The target is small ribosomal subunit protein bS20 from Streptococcus pyogenes serotype M4.

Target sequence: MEVKTLANIKSAIKRAELNVKANEKNSAQKSAMRTAIKAFEANPSEELFRAASSSIDKAESKGLIHKNKASRDKARLAAKLG

Starting antibody Fv, with its heavy (HC) and light (LC) chains each numbered sequentially: VH: QVQLVQSGAEVKKPGASVKVSCKAFGYTSTGYVIHWVRQAPGQGLEWVGWILPLNGDTNYAQKFQGRVTMTRDTSISTAYMELSRLRSDDTAVYYCAREGDGITGISIWGQGTMVTVSS VL: DIQMTQSPSSVSASVGDRVTIACRASESISDDLNWYQQRPGKAPQLLIYAASTLHSGVPSRFSGSGSGTDFTLTINSLQPEDFATYYCQQDNDPYVTFGGGTKLEIK

Co-folded model of the target and the binder:
Amino acid sequence: MEVKTLANIKSAIKRAELNVKANEKNSAQKSAMRTAIKAFEANPSEELFRAASSSIDKAESKGLIHKNKASRDKARLAAKLG
Amino acid sequence: QVQLVQSGAEVKKPGASVKVSCKAFGYTSTGYVIHWVRQAPGQGLEWVGWILPLNGDTNYAQKFQGRVTMTRDTSISTAYMELSRLRSDDTAVYYCAREGDGITGISIWGQGTMVTVSS
Amino acid sequence: DIQMTQSPSSVSASVGDRVTIACRASESISDDLNWYQQRPGKAPQLLIYAASTLHSGVPSRFSGSGSGTDFTLTINSLQPEDFATYYCQQDNDPYVTFGGGTKLEIK
């Protein structure tokens, strides 16, 4: 079994914390996207689908999510229109 | 309660195929992706692919392209994974698992199906 | 494919300890990182999604942090039921990948 040193774990913690700080201004946009997705899922409609899909597209265009994730997430939502 | 129930253990010879079933209980929506994940004895989790039951769209890990086929029968709420041209390193527990609401992580897991490939 | 590297591969700890395990992605995945616990002989269970959000029913001693390429899972007061293997996972279409796992053993 491999045992990682305490110094390596402390470095990983510091990098994770720095990355969170670096992304604070983007987290509001991702939160808005997740809120729109949850609203659509609670009450599926074409209006709420368009709002959620638009929010996914906006996040993708700003580089907050990968294009493949955006495409898959929209397909999953479209499937729930039914 | 939401639950995935898989078919029973299989013993196969090299070169054969296996088809594992995954029946969903406690929900009716076909809009939840079903993942297939395997785990060889003593090893980590390995993603095989997913299927969207609503339309049958699939996405397979590159390692399994050409050997795996995922299908579904929405009338009985069941997804399937078929793996062909089996070899001994395909010996693993095969899990089906459903994504959570809100496009969250993989939150509902079947009990697993042991597939043993031996001569 | 996005590769997920977990460290350490194993760790031994005592009940009551704080344990932190790390996961690194080969390219940025924003906060799209999930953590799973697998107890011996059981299916995996979701612990954390979106890097830091606890799944329903998960005890508050579990926490996740990170964004981009570097993520951590922390257990603040290790309990006997926490000895298990922990996996990180990214959900980037078309391919999902798991980390190699971290086996947590009780001393």

All structures and binding outcomes described here are computed predictions, not measurements.

## Mutant 1

LC Val96Asp changes a CDR-L3 valine that makes no consistent contact with the target. The mutant is a slightly better predicted binder than the starting design and becomes the incumbent. The aspartate finds no steady partner either, though LC Pro8 now meets target Ile9 and LC Asp93 meets target His66. Negative charge near target Arg72 may help, but no direct contact explains the gain.

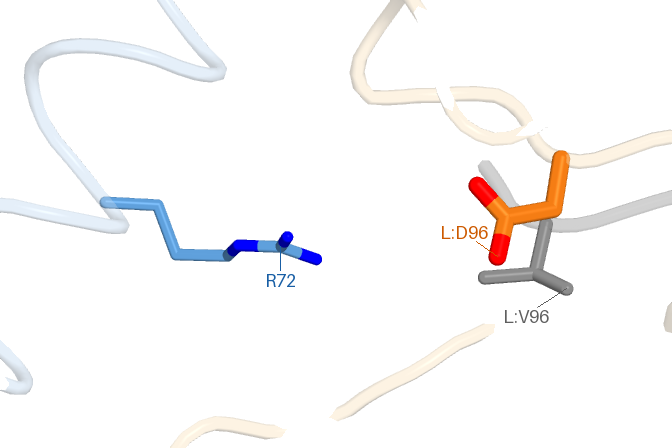
LC Val96Asp beside target Arg72, with the old side chain in gray, the new one in orange and the target in blue. These views use one predicted model apiece and draw its polar contacts as dashes; only those that persist from model to model count as bonds in the text.

## Mutant 2

HC Val33Ile + HC Ile103Leu + LC Ser30Gly alters three loops. The CDR-H1 valine rests against target Arg72, the CDR-H3 isoleucine lies along target Asp73 and Arg76, and the CDR-L1 serine hydrogen-bonds to target Lys30 and the Leu64 backbone. The combination is predicted to destabilize the complex severely. No reliable binding geometry emerges, so the loss of the serine hydroxyl cannot be separated from the two changes in hydrophobic shape.

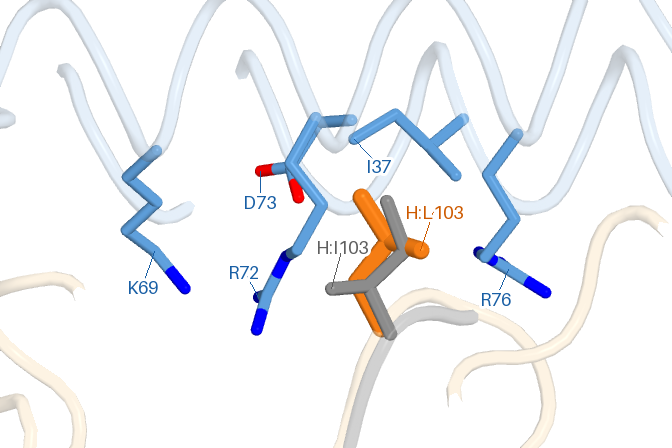
HC Ile103Leu with target Ile37, Lys69, Arg72, Asp73 and Arg76.

## Mutant 3

LC Asp32Tyr replaces a CDR-L1 carboxylate that forms salt bridges with target Lys30 and Arg34. This is predicted to weaken binding greatly, and the Fv can no longer be placed with confidence. Those basic residues sit a helical turn apart, and a bulky, neutral ring probably cannot stand in for the charge that engages both.

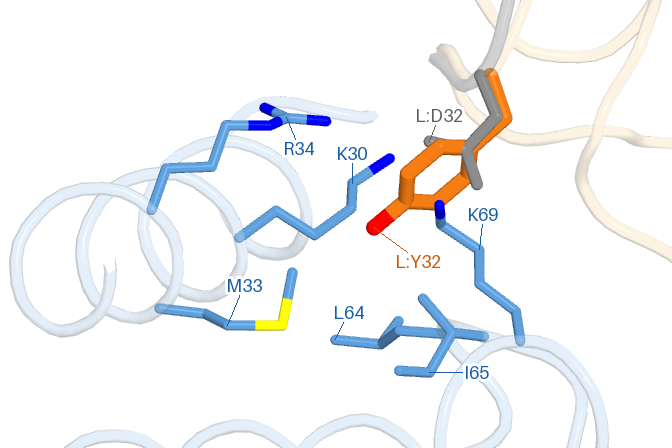
LC Asp32Tyr among target residues including Lys30, Met33, Arg34 and Leu64.

## Mutant 4

HC Ile103Ser shortens the CDR-H3 side chain lying against target Asp73 and Arg76. The result is a poorer predicted binder. Serine hydrogen-bonds to target Asp73, but the isoleucine's packing is gone, as are some CDR-L3 contacts with target Leu64 and His66. The new polar bond apparently does not repay the lost nonpolar surface.

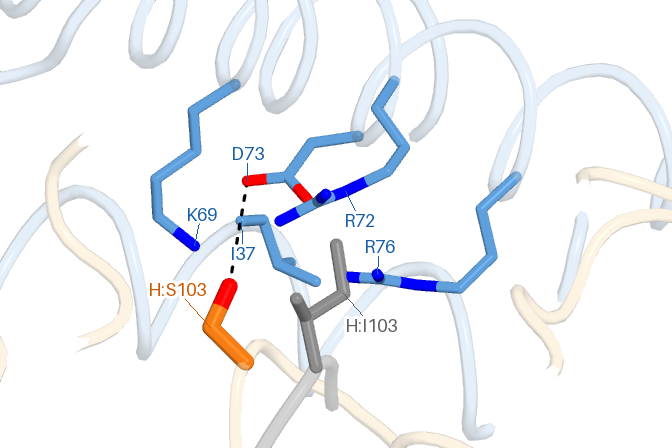
HC Ile103Ser near target Ile37, Asp73 and Arg76.

## Mutant 5

HC Asp101His changes a CDR-H3 residue that only grazes target Glu41, Arg76 and Lys80. The substitution is predicted to be neutral, and the incumbent stays. Histidine brushes the same residues just as lightly, suggesting that this side chain is too peripheral for its charge to matter much.

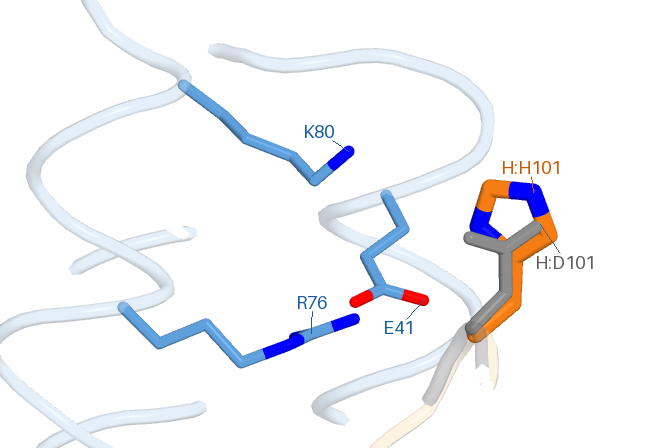
HC Asp101His with target Glu41, Arg76 and Lys80.

## Mutant 6

LC Asp31Glu adds a methylene to the other CDR-L1 aspartate that bridges target Lys30 and Arg34. It is predicted to be strongly deleterious, and the modelled arrangement is too uncertain to yield contacts. Since the charge is unchanged, the reach and placement of the carboxylate are likely what matter.

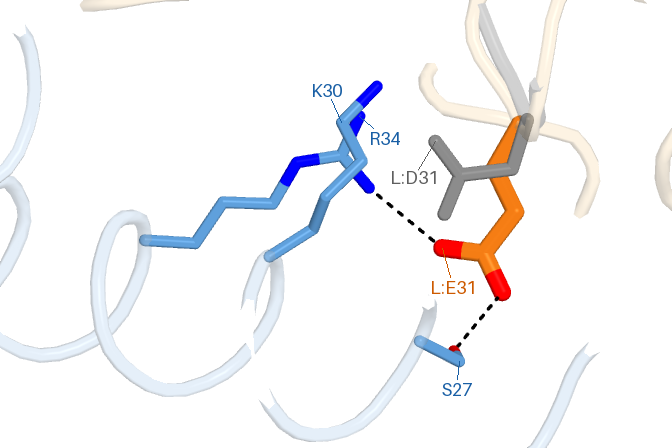
LC Asp31Glu with target Ser27, Lys30 and Arg34.

## Mutant 7

HC Gly31Glu puts a side chain on a CDR-H1 position in marginal contact with target Arg76 and Ala79. The substitution is predicted to weaken binding. Yet the glutamate lies against target Ala79, forms a salt bridge with Lys80 and bonds to Arg76 through its backbone. These contacts do not explain the loss; desolvating the charge or giving up glycine's conformational freedom may cost more than they return.

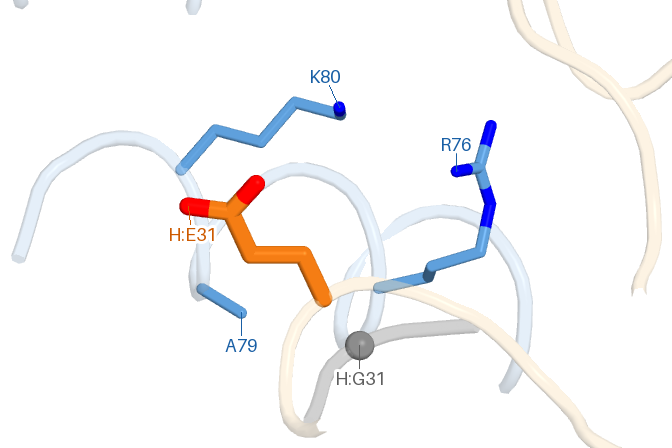
HC Gly31Glu beside target Arg76, Ala79 and Lys80.

## Mutant 8

In HC Val33Ala + HC Glu99Trp + LC Ser30Gly, the outgoing valine touches target Arg72, the CDR-H3 glutamate pairs with target Arg72 and Arg76, and the serine bonds to target Lys30 and Leu64. This is a far poorer predicted binder, with no dependable model of the complex. Exchanging an acid beside two arginines for a large indole is a plausible cause, but the serine substitution, shared with mutant 2, is also suspect.

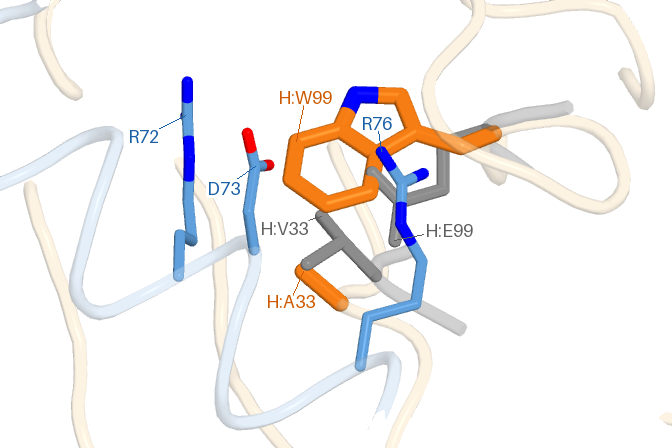
HC Glu99Trp + HC Val33Ala with target Arg72, Asp73 and Arg76.

## Mutant 9

HC Gly102Leu enlarges a CDR-H3 residue whose backbone hydrogen-bonds to target Glu41. Predicted binding is essentially unchanged, so the glycine is kept. Leucine leans on target Lys38, while the backbone bond disappears along with the bond from LC Tyr49 to that lysine. New packing and lost polar contacts seem to cancel.

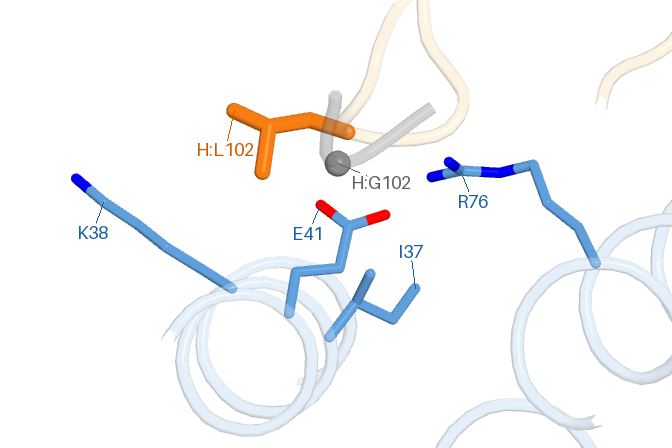
HC Gly102Leu with target Ile37, Lys38, Glu41 and Arg76.

## Mutant 10

HC Gly102Asp places an acid at the same position, where glycine bonds to target Glu41. It is predicted to destabilize the complex. The backbone bond survives, but the added carboxylate probably repels the target glutamate. Hydrogen bonds from LC Tyr49 to target Lys38 and from LC Asn92 to target Leu64 are also lost.

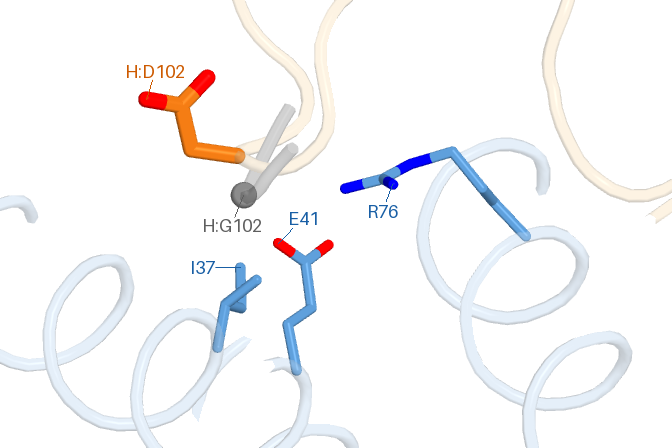
HC Gly102Asp with target Ile37, Glu41 and Arg76.

## Mutant 11

LC Pro94Asp replaces a CDR-L3 proline nestled against target His66 and Asn68. The substitution is predicted to strengthen binding and joins LC Val96Asp in the new incumbent. The aspartate keeps the contact with target Asn68 and reaches Arg72 to form a salt bridge, a likely source of the gain on this basic surface. HC Leu52 and HC Ile103 also settle against target Arg76 and Ile37, respectively.

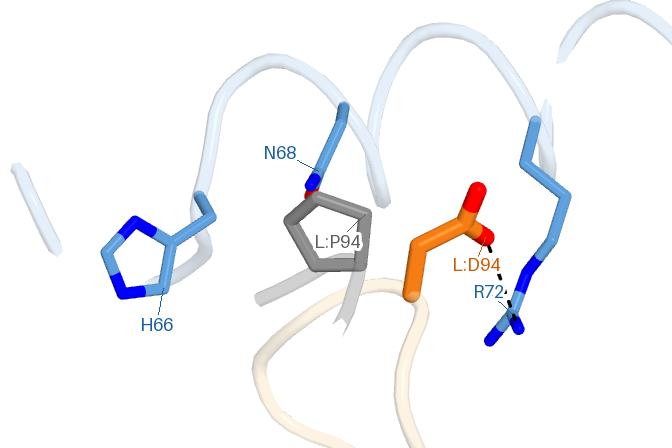
LC Pro94Asp beside target His66, Asn68 and Arg72.

## Mutant 12

HC Gly102Tyr brings an aromatic ring to the position whose backbone bonds to target Glu41. The effect is predicted to be neutral, and the substitution is not carried forward. Tyrosine preserves that bond and lies across target Lys38 and Glu41. As with leucine, uncharged bulk appears to fit here without adding anything overall.

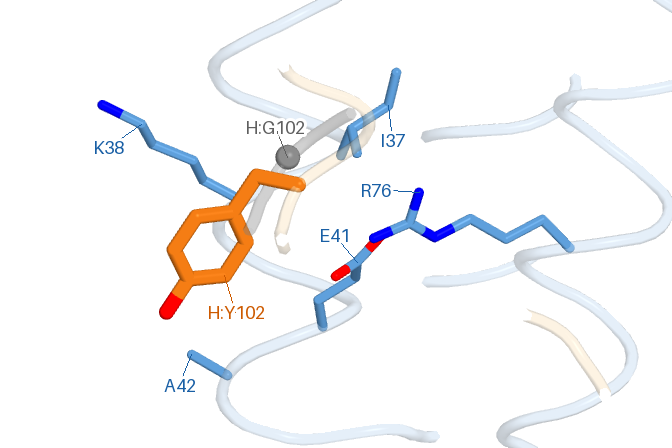
HC Gly102Tyr among target residues including Lys38, Glu41 and Ala42.

## Mutant 13

HC Ser107Asp + LC Asn92Tyr + LC Asp96Phe changes both CDR3 loops. Of the old residues, only the asparagine engages the target steadily, hydrogen-bonding to the backbone of Leu64 and His66. Together the substitutions are predicted to be deleterious. The tyrosine bonds to the target Gly63 backbone and covers Leu64 through His66, the phenylalanine touches target Lys69, and HC Asp107 has no regular partner. Removing the previously favorable LC Asp96 may contribute, but no single substitution can be blamed.

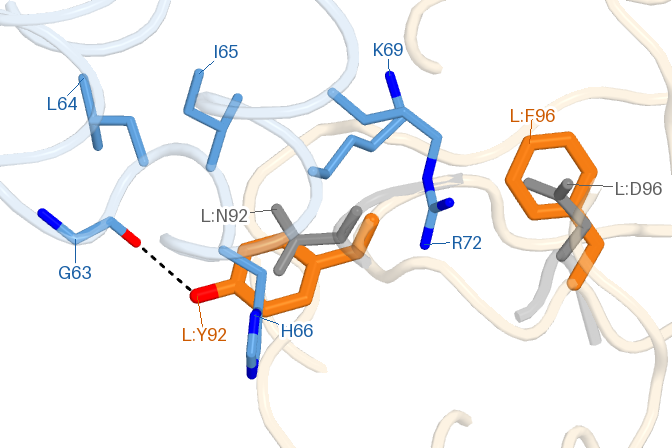
LC Asn92Tyr + LC Asp96Phe with target Gly63 through His66, Lys69 and Arg72.

## Mutant 14

HC Trp50Asp removes a CDR-H2 indole that lies against target Arg72. The mutant is neither a better nor a poorer predicted binder, and the tryptophan stays. Both the new aspartate and HC Asp57 now form salt bridges with that arginine. Ion pairing apparently serves about as well as aromatic contact here.

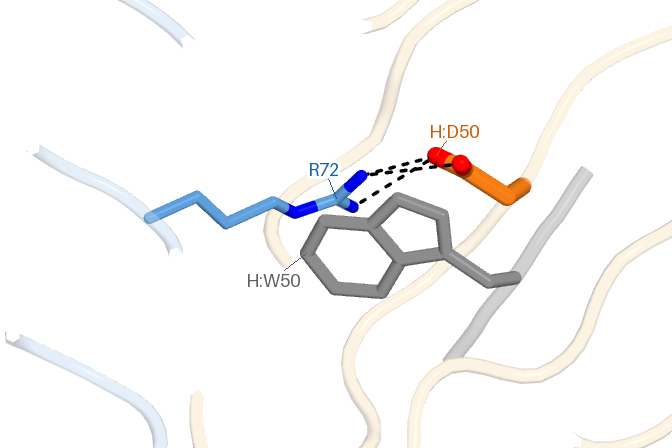
HC Trp50Asp beside target Arg72.

## Mutant 15

HC Val33Leu + HC Asp57Arg + HC Thr104Ile replaces a valine now touching target Arg76, a CDR-H2 aspartate with no lasting contact, and a CDR-H3 threonine that skims target Arg34. The set is predicted to weaken binding. Leucine contacts target Arg72 and Arg76, the new arginine only just reaches target Ser71, and isoleucine makes no steady contact. These modest shifts do not identify the cause.

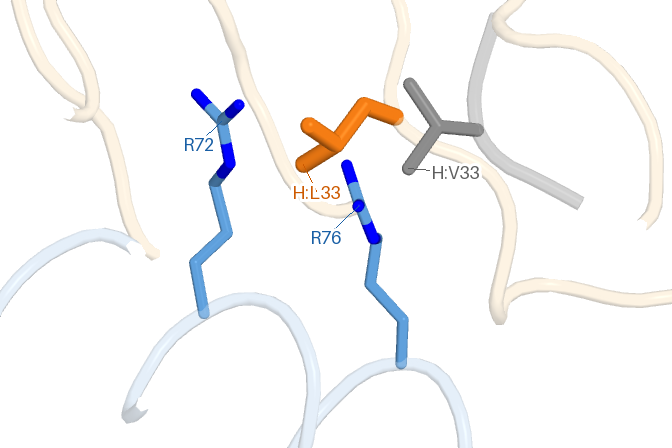
HC Val33Leu with target Arg72 and Arg76.

## Mutant 16

LC Ser30Gly, now alone, removes the side chain of a serine that hydrogen-bonds to target Lys30 and the Leu64 backbone and also rests against that leucine. It is predicted to destabilize the complex greatly. Glycine keeps none of these contacts, and HC Ile103 parts from target Ile37. The hydroxyl probably ties CDR-L1 to both helix and loop of the target, and glycine may also loosen the neighboring aspartates. This loss could account for mutants 2 and 8, though it does not clear their other substitutions.

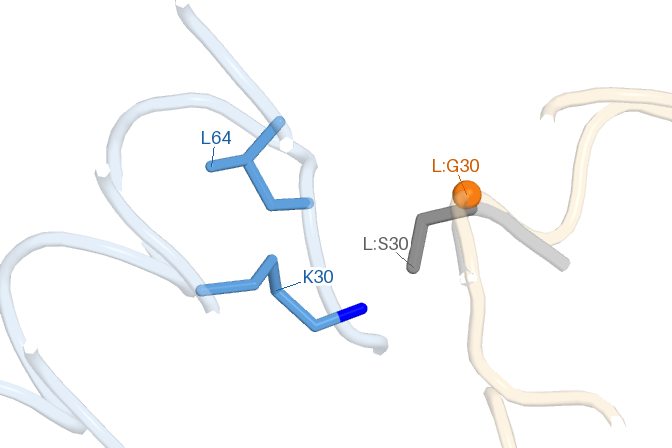
LC Ser30Gly with target Lys30 and Leu64.

## Mutant 17

HC Gly31Gln + LC Ser30Met + LC Asp32Ala changes a glycine at the fringe of target Lys80, the serine bonded to target Lys30 and Leu64, and an aspartate paired with target Lys30 and Arg34. A much poorer predicted binder results, with no trustworthy placement on the target. The CDR-L1 substitutions are the likeliest cause, since each removes a polar group from a position already sensitive to single changes.

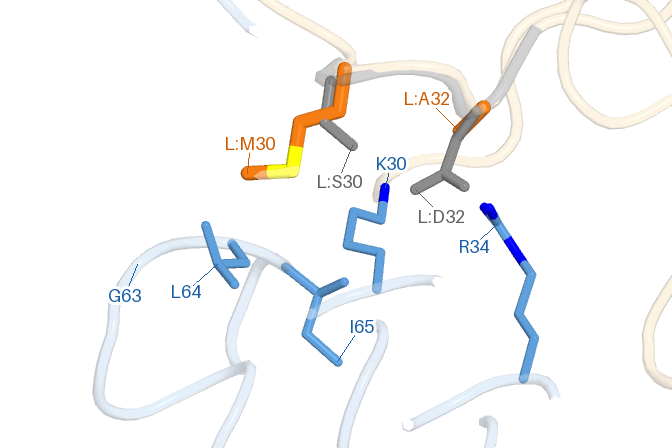
LC Ser30Met + LC Asp32Ala with target Lys30, Arg34 and Gly63 through Ile65.

## Mutant 18

HC Leu54Gly + HC Asp57Arg + LC Asn92Tyr replaces a CDR-H2 leucine touching target Ala79, the unengaged aspartate nearby, and the asparagine bonded to the target backbone at Leu64 and His66. The combination is predicted to stabilize the complex and becomes the incumbent.

The glycine has no steady contact, while the arginine hydrogen-bonds to target Ser71. The tyrosine spreads over target Leu64, Ile65 and His66, keeps the main-chain bond to His66 and adds a bond to the Gly63 backbone. HC Gly31 and HC Tyr32 also gain contacts with target Arg76, although LC Ser30 loses its bond to target Leu64 and LC Asp94 its contact with target Arg72. Better coverage of the target loop is an appealing explanation, but the tyrosine and arginine each appeared in a poorer combination, so the credit belongs to the set.

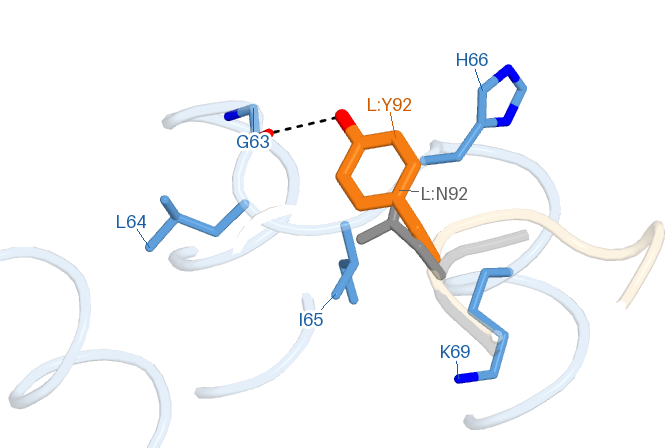
LC Asn92Tyr with target Gly63 through His66 and Lys69.

## Mutant 19

LC Asp31Glu, applied to the new incumbent, again lengthens an aspartate paired with target Lys30 and Arg34. It is predicted to weaken binding sharply. Glutamate retains the bridge to target Arg34 and hydrogen-bonds to target Ser27, but touches Lys30 without forming an ion pair. Salt bridges from LC Asp32 to target Arg34 and from LC Asp70 to target Arg15 also vanish. The extra length seems to put the charged network out of register, consistent with mutant 6.

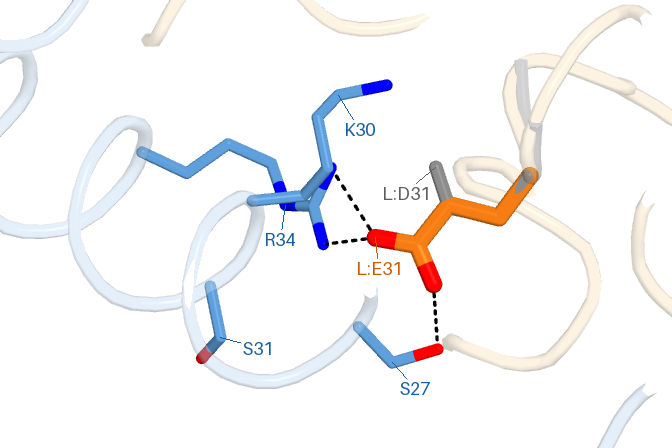
LC Asp31Glu with target Ser27, Lys30, Ser31 and Arg34.

## What the target favors

The best design is mutant 18, a far better predicted binder than the starting Fv. It carries HC Leu54Gly + HC Asp57Arg + LC Asn92Tyr + LC Pro94Asp + LC Val96Asp.

Final sequence: VH: QVQLVQSGAEVKKPGASVKVSCKAFGYTSTGYVIHWVRQAPGQGLEWVGWILPGNGRTNYAQKFQGRVTMTRDTSISTAYMELSRLRSDDTAVYYCAREGDGITGISIWGQGTMVTVSS VL: DIQMTQSPSSVSASVGDRVTIACRASESISDDLNWYQQRPGKAPQLLIYAASTLHSGVPSRFSGSGSGTDFTLTINSLQPEDFATYYCQQDYDDYDTFGGGTKLEIK

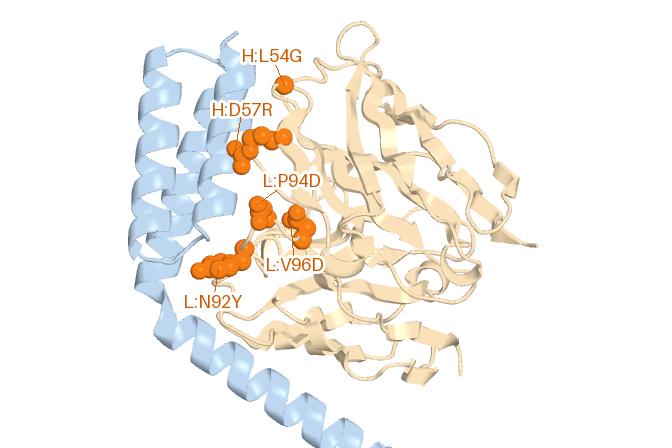
The final complex, with the target in pale blue, the binder in pale orange and side chains that differ from the start as orange spheres.

The predictions favor precisely placed acids against this target's basic helices. Target Lys30 and Arg34 are best served by serine at LC 30 and aspartates at LC 31 and 32. Around target Arg72, aspartate is predicted to be beneficial at LC 94 and slightly so at LC 96. In the final model LC Asp96 bridges that arginine, and HC Glu99 engages both it and target Arg76.

Packing supports these charges. Isoleucine is preferred to serine at HC 103, while HC 50 accepts tryptophan or aspartate. LC Tyr92 covers the target's Gly63 to His66 loop, although its predicted benefit is seen only together with HC Gly54 and HC Arg57. Framework residues LC Thr20, Ser67, Asp70 and Thr72 contact the target's N-terminal helix, but their preferences are untested.

The predictions argue against removing or lengthening the polar side chains at LC 30 to 32, and against adding acids at HC 31 or at HC 102, beside target Glu41. Histidine at HC 101 and uncharged bulk at HC 102 are tolerated without gain. Added charge and extra contacts are expected to help only where they suit the local geometry and leave the CDR-L1 salt bridges intact.